# Substitutions in a minibinder against a bacterial carboxymuconolactone decarboxylase family protein

Target sequence: MNLFDTLAVHKRLFWSWLPFSGMLLGGGRIPRQDTEMIILRVAYLCECEYELQHHTRIARRFRLDDVWQQKICSYPDYSGLTHRQEALLQAVDEMVLSRTISDDTWAELAVYLDKKQCVEFAMLVSQYEALATTIATLRIQTDFA

Starting minibinder: NLSPEERRRRLNEDANIRLEDLMVAYYYVTLELFEAILSGKASREEIREILERRQALREEFDRILEEQRERNAQ

The two are predicted to dock like this:
Amino acid sequence: MNLFDTLAVHKRLFWSWLPFSGMLLGGGRIPRQDTEMIILRVAYLCECEYELQHHTRIARRFRLDDVWQQKICSYPDYSGLTHRQEALLQAVDEMVLSRTISDDTWAELAVYLDKKQCVEFAMLVSQYEALATTIATLRIQTDFA
Amino acid sequence: NLSPEERRRRLNEDANIRLEDLMVAYYYVTLELFEAILSGKASREEIREILERRQALREEFDRILEEQRERNAQ
Repeated sequence: MNLFDTLAVHKRLFWSWLPFSGMLLGGGRIPRQDTEMIILRVAYLCECEYELQHHTRIARRFRLDDVWQQKICSYPDYSGLTHRQEALLQAVDEMVLSRTISDDTWAELAVYLDKKQCVEFAMLVSQYEALATTIATLRIQTDFA
Repeated sequence: NLSPEERRRRLNEDANIRLEDLMVAYYYVTLELFEAILSGKASREEIREILERRQALREEFDRILEEQRERNAQ
């Protein structure tokens, strides 16, 4: 996996980064299906082909089929999403495009996420946006043609 | 029958999924280590056993990456 091979050039950083990333991916309080949806949306908005290729495959393991992925990867269109999904993805969109969320978006997010999940959500979105920048900056090539 | 190219692709996809599962497992063992240390009640032997499991996860992670590099070098 080209991402891990590249980051592991700096071994101390890699082994410090890995548990943090593992927590956000599968050790958190946000359900894994929502985590994968959020990651797909960030990757789509950032035009990160590396993470799109990787997480389209993972998301299928968590019942996000190709029809759901098309809906998730369709900005600014929220058609066919549940109210929960729309609330989460609207917050993703504002964070990626505007670097914060409006008070109205925050209020809607807080209907579906508790305090710990709101912290986790902000860290998850920010981390995957930073990862997209890192991948582009280091010219990390896609694992598949 | 899959082509050699398609077989290699599937092996790499399976490896990438396994690496992400190991990343999550590594988080959990790291958390277990910190909780044992912070409790102040874990014995030296209990902490050593957690450290050994954590190291085993690193070694498996590295093994999968090396196997993938060797496969892709062909």

All structures and binding effects below were computed, and would need confirming by experiment.

## The surface around target F4, W15 and P19

The first mutant was M23S+F61W+Q68H. Binder M23 had packed against target F4, L18, S21 and G22, binder F61 against target F4, F14, W15 and L18, and binder Q68 had hydrogen-bonded to the target M1 backbone. The mutant was expected to be a much weaker binder than the starting design, which remained the template. W61 and H68 preserved their predecessors' contacts, but S23 reached only target L18. Serine may have left this site underfilled, although its effect was not isolated.

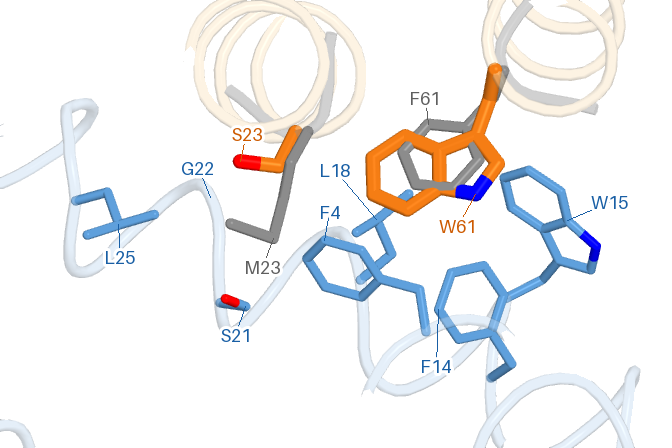
F61W and M23S near target F4, W15, L18 and G22, with old side chains in gray, new ones in orange and target residues in blue. Each close-up shows one of several predicted models, with close polar atoms joined by dashes; the description keeps to bonds found in a majority of the models.

Y26H+L65A replaced a helix 1 tyrosine lying on target W15, L18 and P19, and a helix 2 leucine touching target F4. The pair was computed to be unfavorable. H26 kept the same neighbors, whereas A65 lost target F4 and only grazed target D5. Both substitutions reduced nonpolar surface, a plausible cost on this hydrophobic patch.

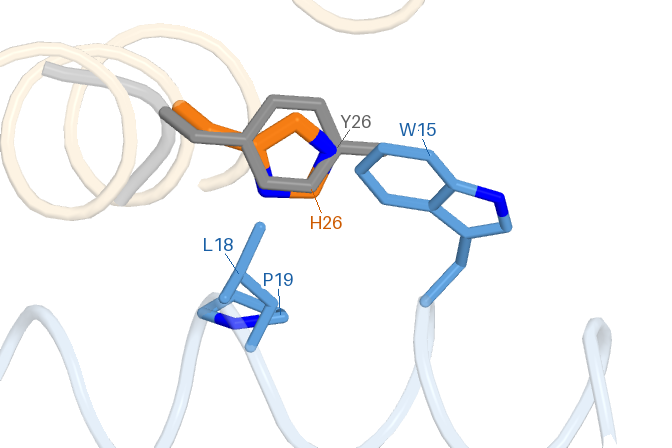
Y26H beside target W15, L18 and P19.

In S3T+L65M, the binder's loop serine had no lasting target contact, while its leucine rested on target F4. This mutant was expected to be a stronger binder and became the template. T3 also stayed clear of the target, but M65 touched both target F4 and D5. Methionine's longer, flexible chain was the likelier contributor, though it was not tested alone.

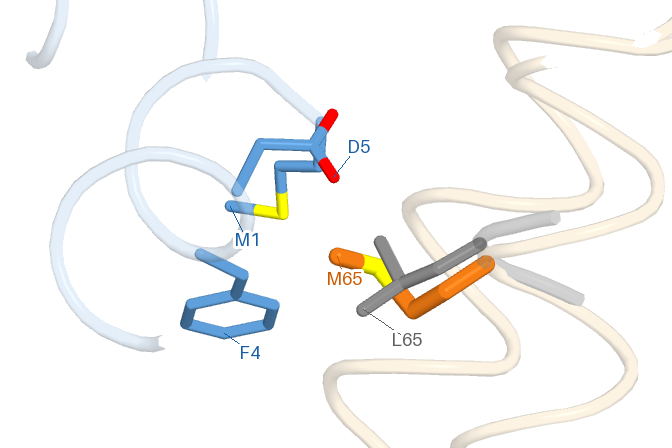
L65M with target M1, F4 and D5.

E13M+Y27H altered two helix 1 residues. Binder E13 had packed on target F144 and formed a salt bridge with target R57, and binder Y27 had covered target P19, G22, M23 and G27. The combination was predicted to be harmful. M13 kept the packing without the salt bridge, and the smaller H27 no longer reached target G27. Either loss could have mattered.

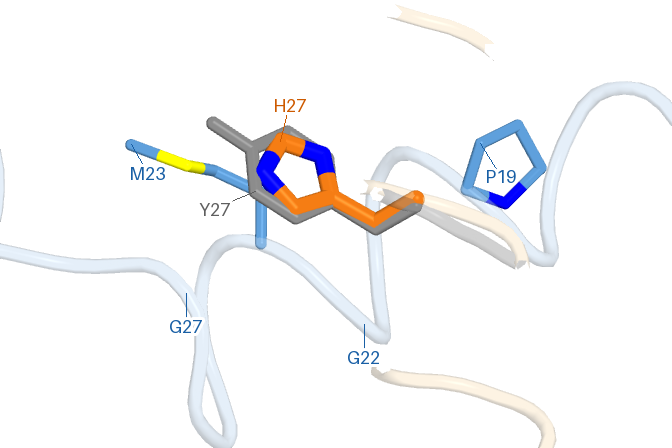
Y27H against target P19, G22, M23 and G27.

Next came M23W+Y28H+R58L. In the template, binder M23 sat among target F4, L18, S21, G22 and L25, binder Y28 touched target G27 and hydrogen-bonded to the target G26 backbone, and binder R58 lay on target W15. The result was computed to be strongly unfavorable. W23 added hydrogen bonds and a contact with target W17, and L58 kept target W15, but H28 lost its hydrogen bond and most of its packing. Binder R9 and N12 also left target F144, so the bulky tryptophan may have displaced the helix.

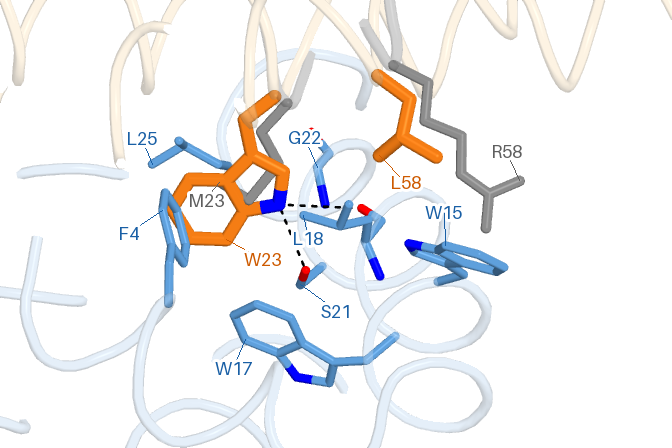
M23W and R58L near target F4, W15, W17, L18 and S21.

Y27Q+F61V removed the binder rings that had covered target P19 through G27 and the target F4, F14, W15 and L18 cluster, respectively. A much weaker binder was expected from this pair. Q27 lost target G27, and V61 retained only target F14 and W15. Shrinking both side chains probably sacrificed too much packing. Histidine had missed the same glycine, suggesting that tyrosine's reach was useful at position 27.

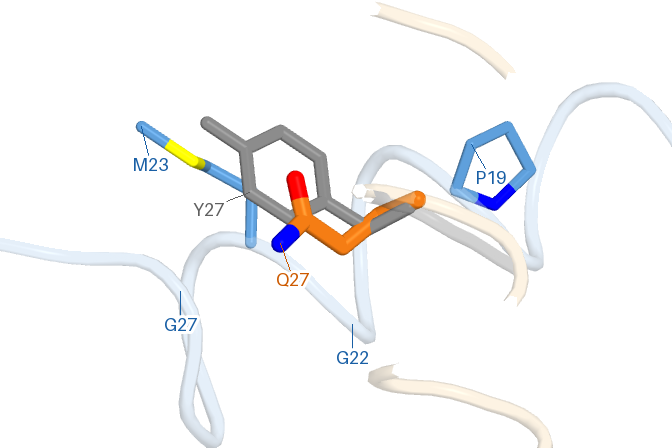
Y27Q with target P19, G22, M23 and G27.

Y26H+F61Y+D62A changed three binder residues around target W15: Y26 and F61 had packed against it and target L18, while D62 only brushed it. The set was predicted to be very harmful. No reliable bound arrangement emerged, so contacts could not explain the result. Added polarity beside a hydrophobic patch was one possible cause.

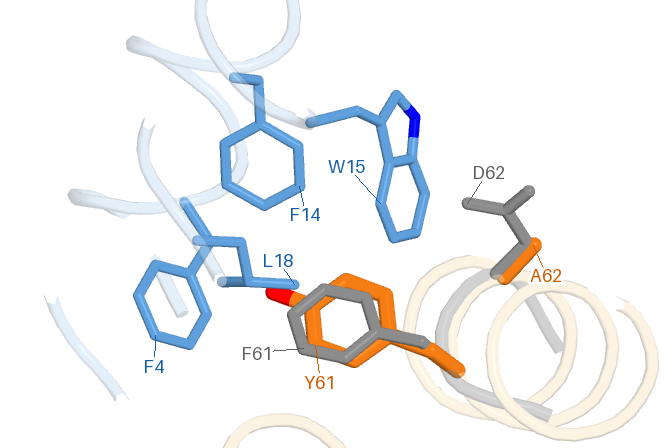
F61Y and D62A, laid onto the template's pose, near target F4, F14, W15 and L18.

## Target R57, R61 and the surrounding surface

E13M+I17E+D62L involved the binder glutamate paired with target R57, an isoleucine lying on target R61, and the aspartate at the edge of target W15. Together the substitutions were computed to be favorable, and the mutant became the template. M13 retained target F144, E17 formed a salt bridge with target R61, and L62 packed on target W15. Binder E20 took over the salt bridge to target R57. The gain plausibly came from matching an acid to arginine and a nonpolar chain to tryptophan. E13M was thus tolerable in this setting, which cast more suspicion on Y27H in the earlier pair.

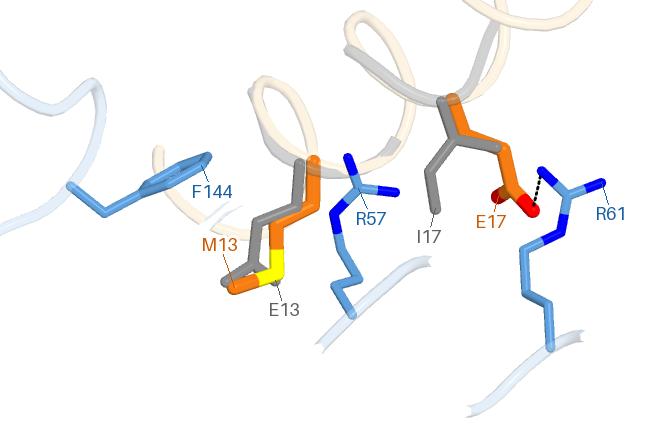
E13M and I17E with target R57, R61 and F144.

Before the L19R+F61I substitutions, both binder residues had touched target F4, with F61 also covering target F14, W15 and L18. This mutant was expected to be a far weaker binder. Its position on the target could not be modelled with confidence, leaving no contacts to interpret. A charged arginine against target F4 would be costly in principle, but the two effects were not separated.

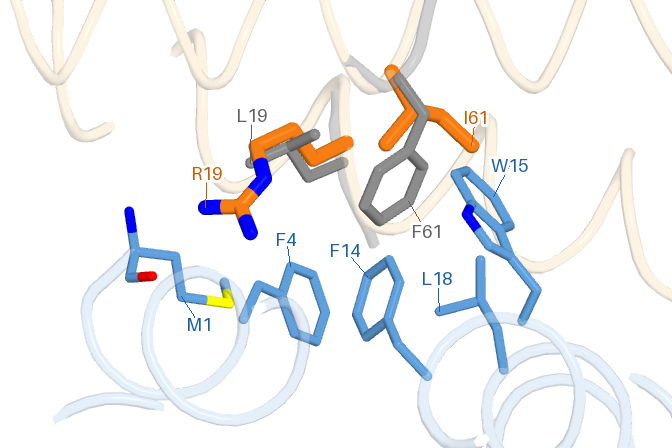
F61I and L19R, laid onto the template's pose, near target M1, F4, F14, W15 and L18.

M13F+D21N+M65Q replaced the binder methionines on target F144 and F4, along with an aspartate paired with target R61. The prediction was that these changes were very harmful. The binder adopted a different pose, in which F13 grazed target R60, N21 hydrogen-bonded to target R61, and Q65 bonded to the target D143 backbone. Losing a charge pair and nonpolar packing together may have destabilized the original arrangement.

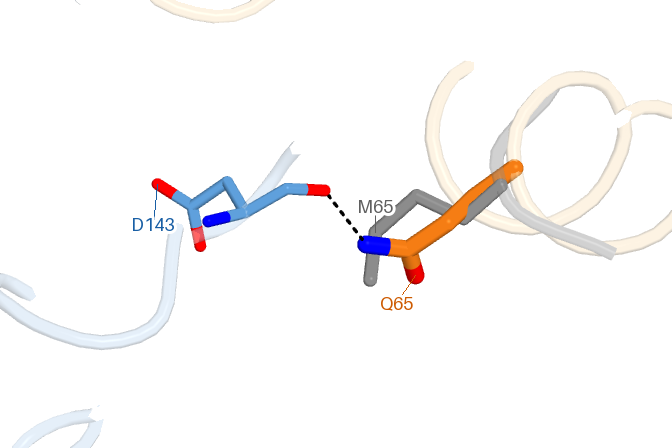
M65Q near target D143, with the old binder laid onto the new pose.

D21E+V24I lengthened two binder side chains, the aspartate bridging to target R61 and a valine touching target G26. The pair was predicted to be harmless but no improvement, and the template was kept. E21 made no persistent contact, while I24 additionally reached target L25. The extra packing may have offset the lost salt bridge, or both may have mattered little.

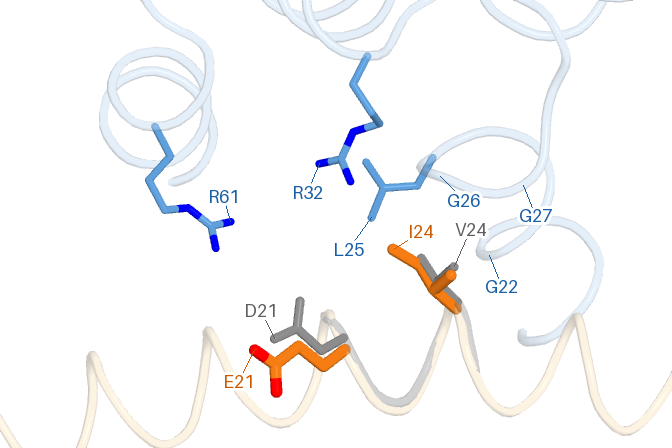
V24I and D21E near target L25, G26 and R61.

The next mutant was N16M+E20Y+F61I. Binder N16 had touched target M1 and H54 and hydrogen-bonded to target D143. Binder E20 had paired with target R57 and packed on target I58, and binder F61 still covered the cluster around target F4 and W15. This combination was expected to be a stronger binder and was adopted as the template.

M16 spread across target M1, H54, R57, I58 and F144. Y20 packed on target M1, L25, H54 and I58 and hydrogen-bonded to that histidine, while binder D14 and E17 now paired with target R57. I61 kept only target W15, so fuller packing at positions 16 and 20 probably drove the gain. A ring at position 61 was evidently dispensable here, which pointed toward L19R in the earlier pairing with F61I.

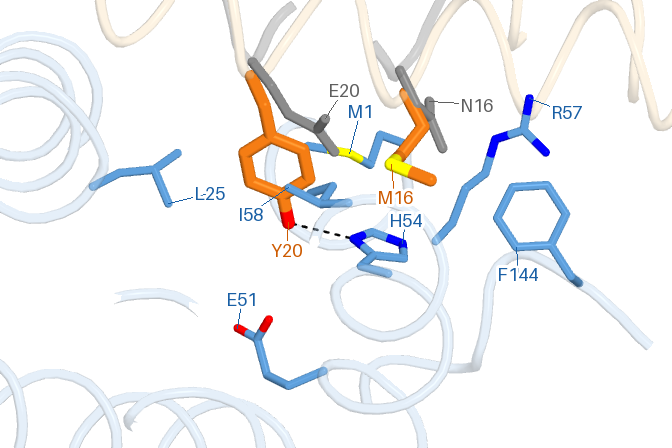
E20Y and N16M among target M1, L25, H54, R57, I58 and F144.

## Helix 1 contacts from target R57 to G26

D14Y+E17R+L19I removed both binder acids paired with target R57, of which E17 also bridged to target R61, and altered the leucine on target M1 and F4. The mutant was computed to be unfavorable. Y14 had no stable contact, R17 placed a positive charge beside target R61, and I19 kept the leucine's partners. Lost salt bridges and charge repulsion offered the simplest explanation.

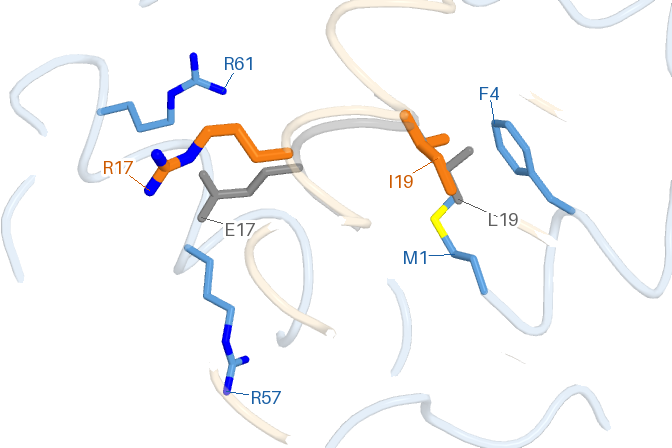
E17R and L19I with target M1, F4, R57 and R61.

In E17W+V24H, the binder glutamate had bridged target R57 and R61, and the valine had touched target L25 and G26. These substitutions were predicted to be harmful. W17 packed on both arginines and target I58, but the salt bridges disappeared, including that from binder D14. H24 lost target L25. Aromatic packing apparently did not make up for these losses.

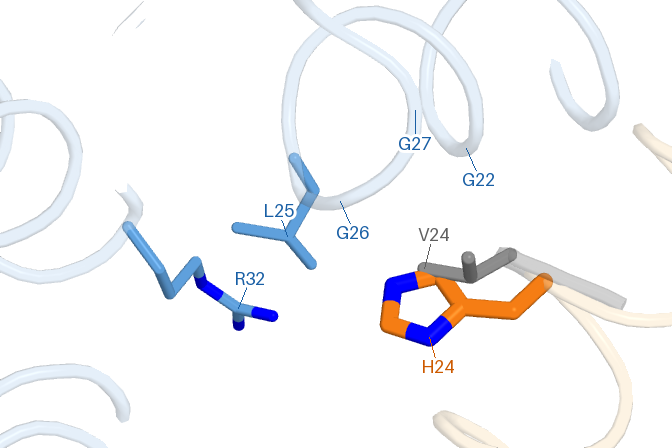
V24H near target G22, L25, G26 and G27.

N12F+L19V+V24Q changed a binder asparagine that skimmed target F144, the leucine on target M1 and F4, and the valine on target L25 and G26. The outcome was computed to be highly unfavorable. F12 gained target M1, H54, D143 and F144, but binder M16 lost target R57 and F144, and binder E17 lost its bridge to target R61. V19 kept its neighbors, while Q24 lost target L25. The new ring may have competed with binder M16 for space, although no substitution was isolated.

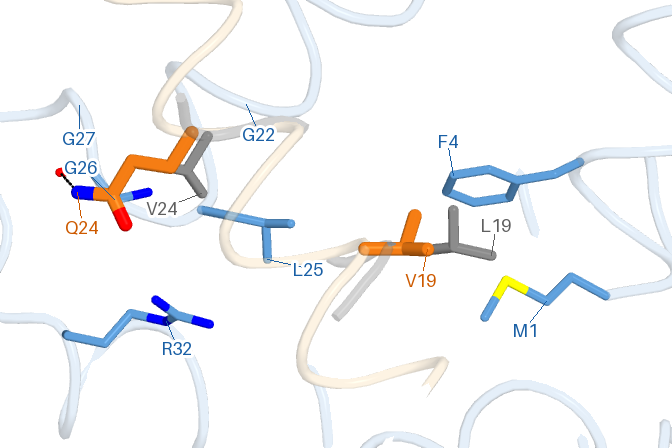
V24Q and L19V near target M1, F4, L25 and G26.

E17D+M23Q shortened the binder acid bridging target R57 and R61 and replaced the methionine nestled among target F4, W17, L18, S21, G22 and L25. The pair was computed to be about neutral and was not carried forward. D17 bridged only to target R57. Q23 lost target W17 and L25 but hydrogen-bonded to target S21 and the target L18 backbone. Being close to methionine in size, unlike serine or tryptophan, glutamine probably fitted the site and satisfied its polar groups there.

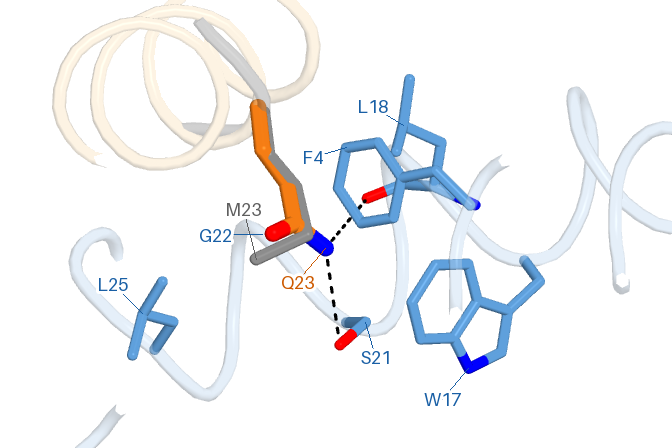
M23Q among target F4, W17, L18, S21, G22 and L25.

## The interface as a whole

The best design carried S3T+E13M+N16M+I17E+E20Y+F61I+D62L+L65M. It had a confidently modelled interface and was expected to be a much stronger binder than the starting design.

Final minibinder: NLTPEERRRRLNMDAMERLYDLMVAYYYVTLELFEAILSGKASREEIREILERRQALREEILRIMEEQRERNAQ

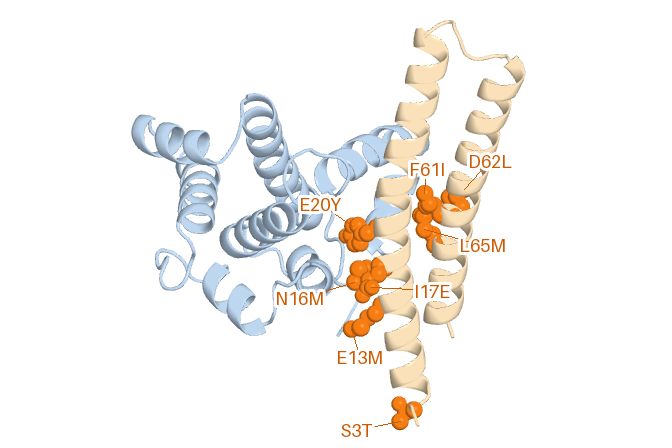
The final complex, with the target in pale blue, the binder in pale orange and side chains that differ from the start as orange spheres.

The predictions favored a largely nonpolar binder face with acids along one edge, although the evidence came entirely from combined substitutions. On helix 1, they favored methionine at 16 and tyrosine at 20 over target M1, H54 and I58, leucine at 19 on target F4, and a methionine-sized chain at 23. Valine or isoleucine suited position 24, and tyrosines at 26 and 27 covered target P19 and its neighbors. On helix 2, leucine at 62 and methionine at 65 suited target W15 and F4, while position 61 accommodated phenylalanine or, in the final setting, isoleucine. Target R57 and R61 were best met by an acid at binder position 17, supported by acids at 14 and 21.

The computed results argued against positive charge at binder positions 17 or 19, very small or bulky residues at 23, and a ring at 12 beside binder M16. They also disfavored polar replacements at 24, 26, 27 and 65. Extra contacts from a single large side chain were a poor guide when neighboring binder residues lost theirs.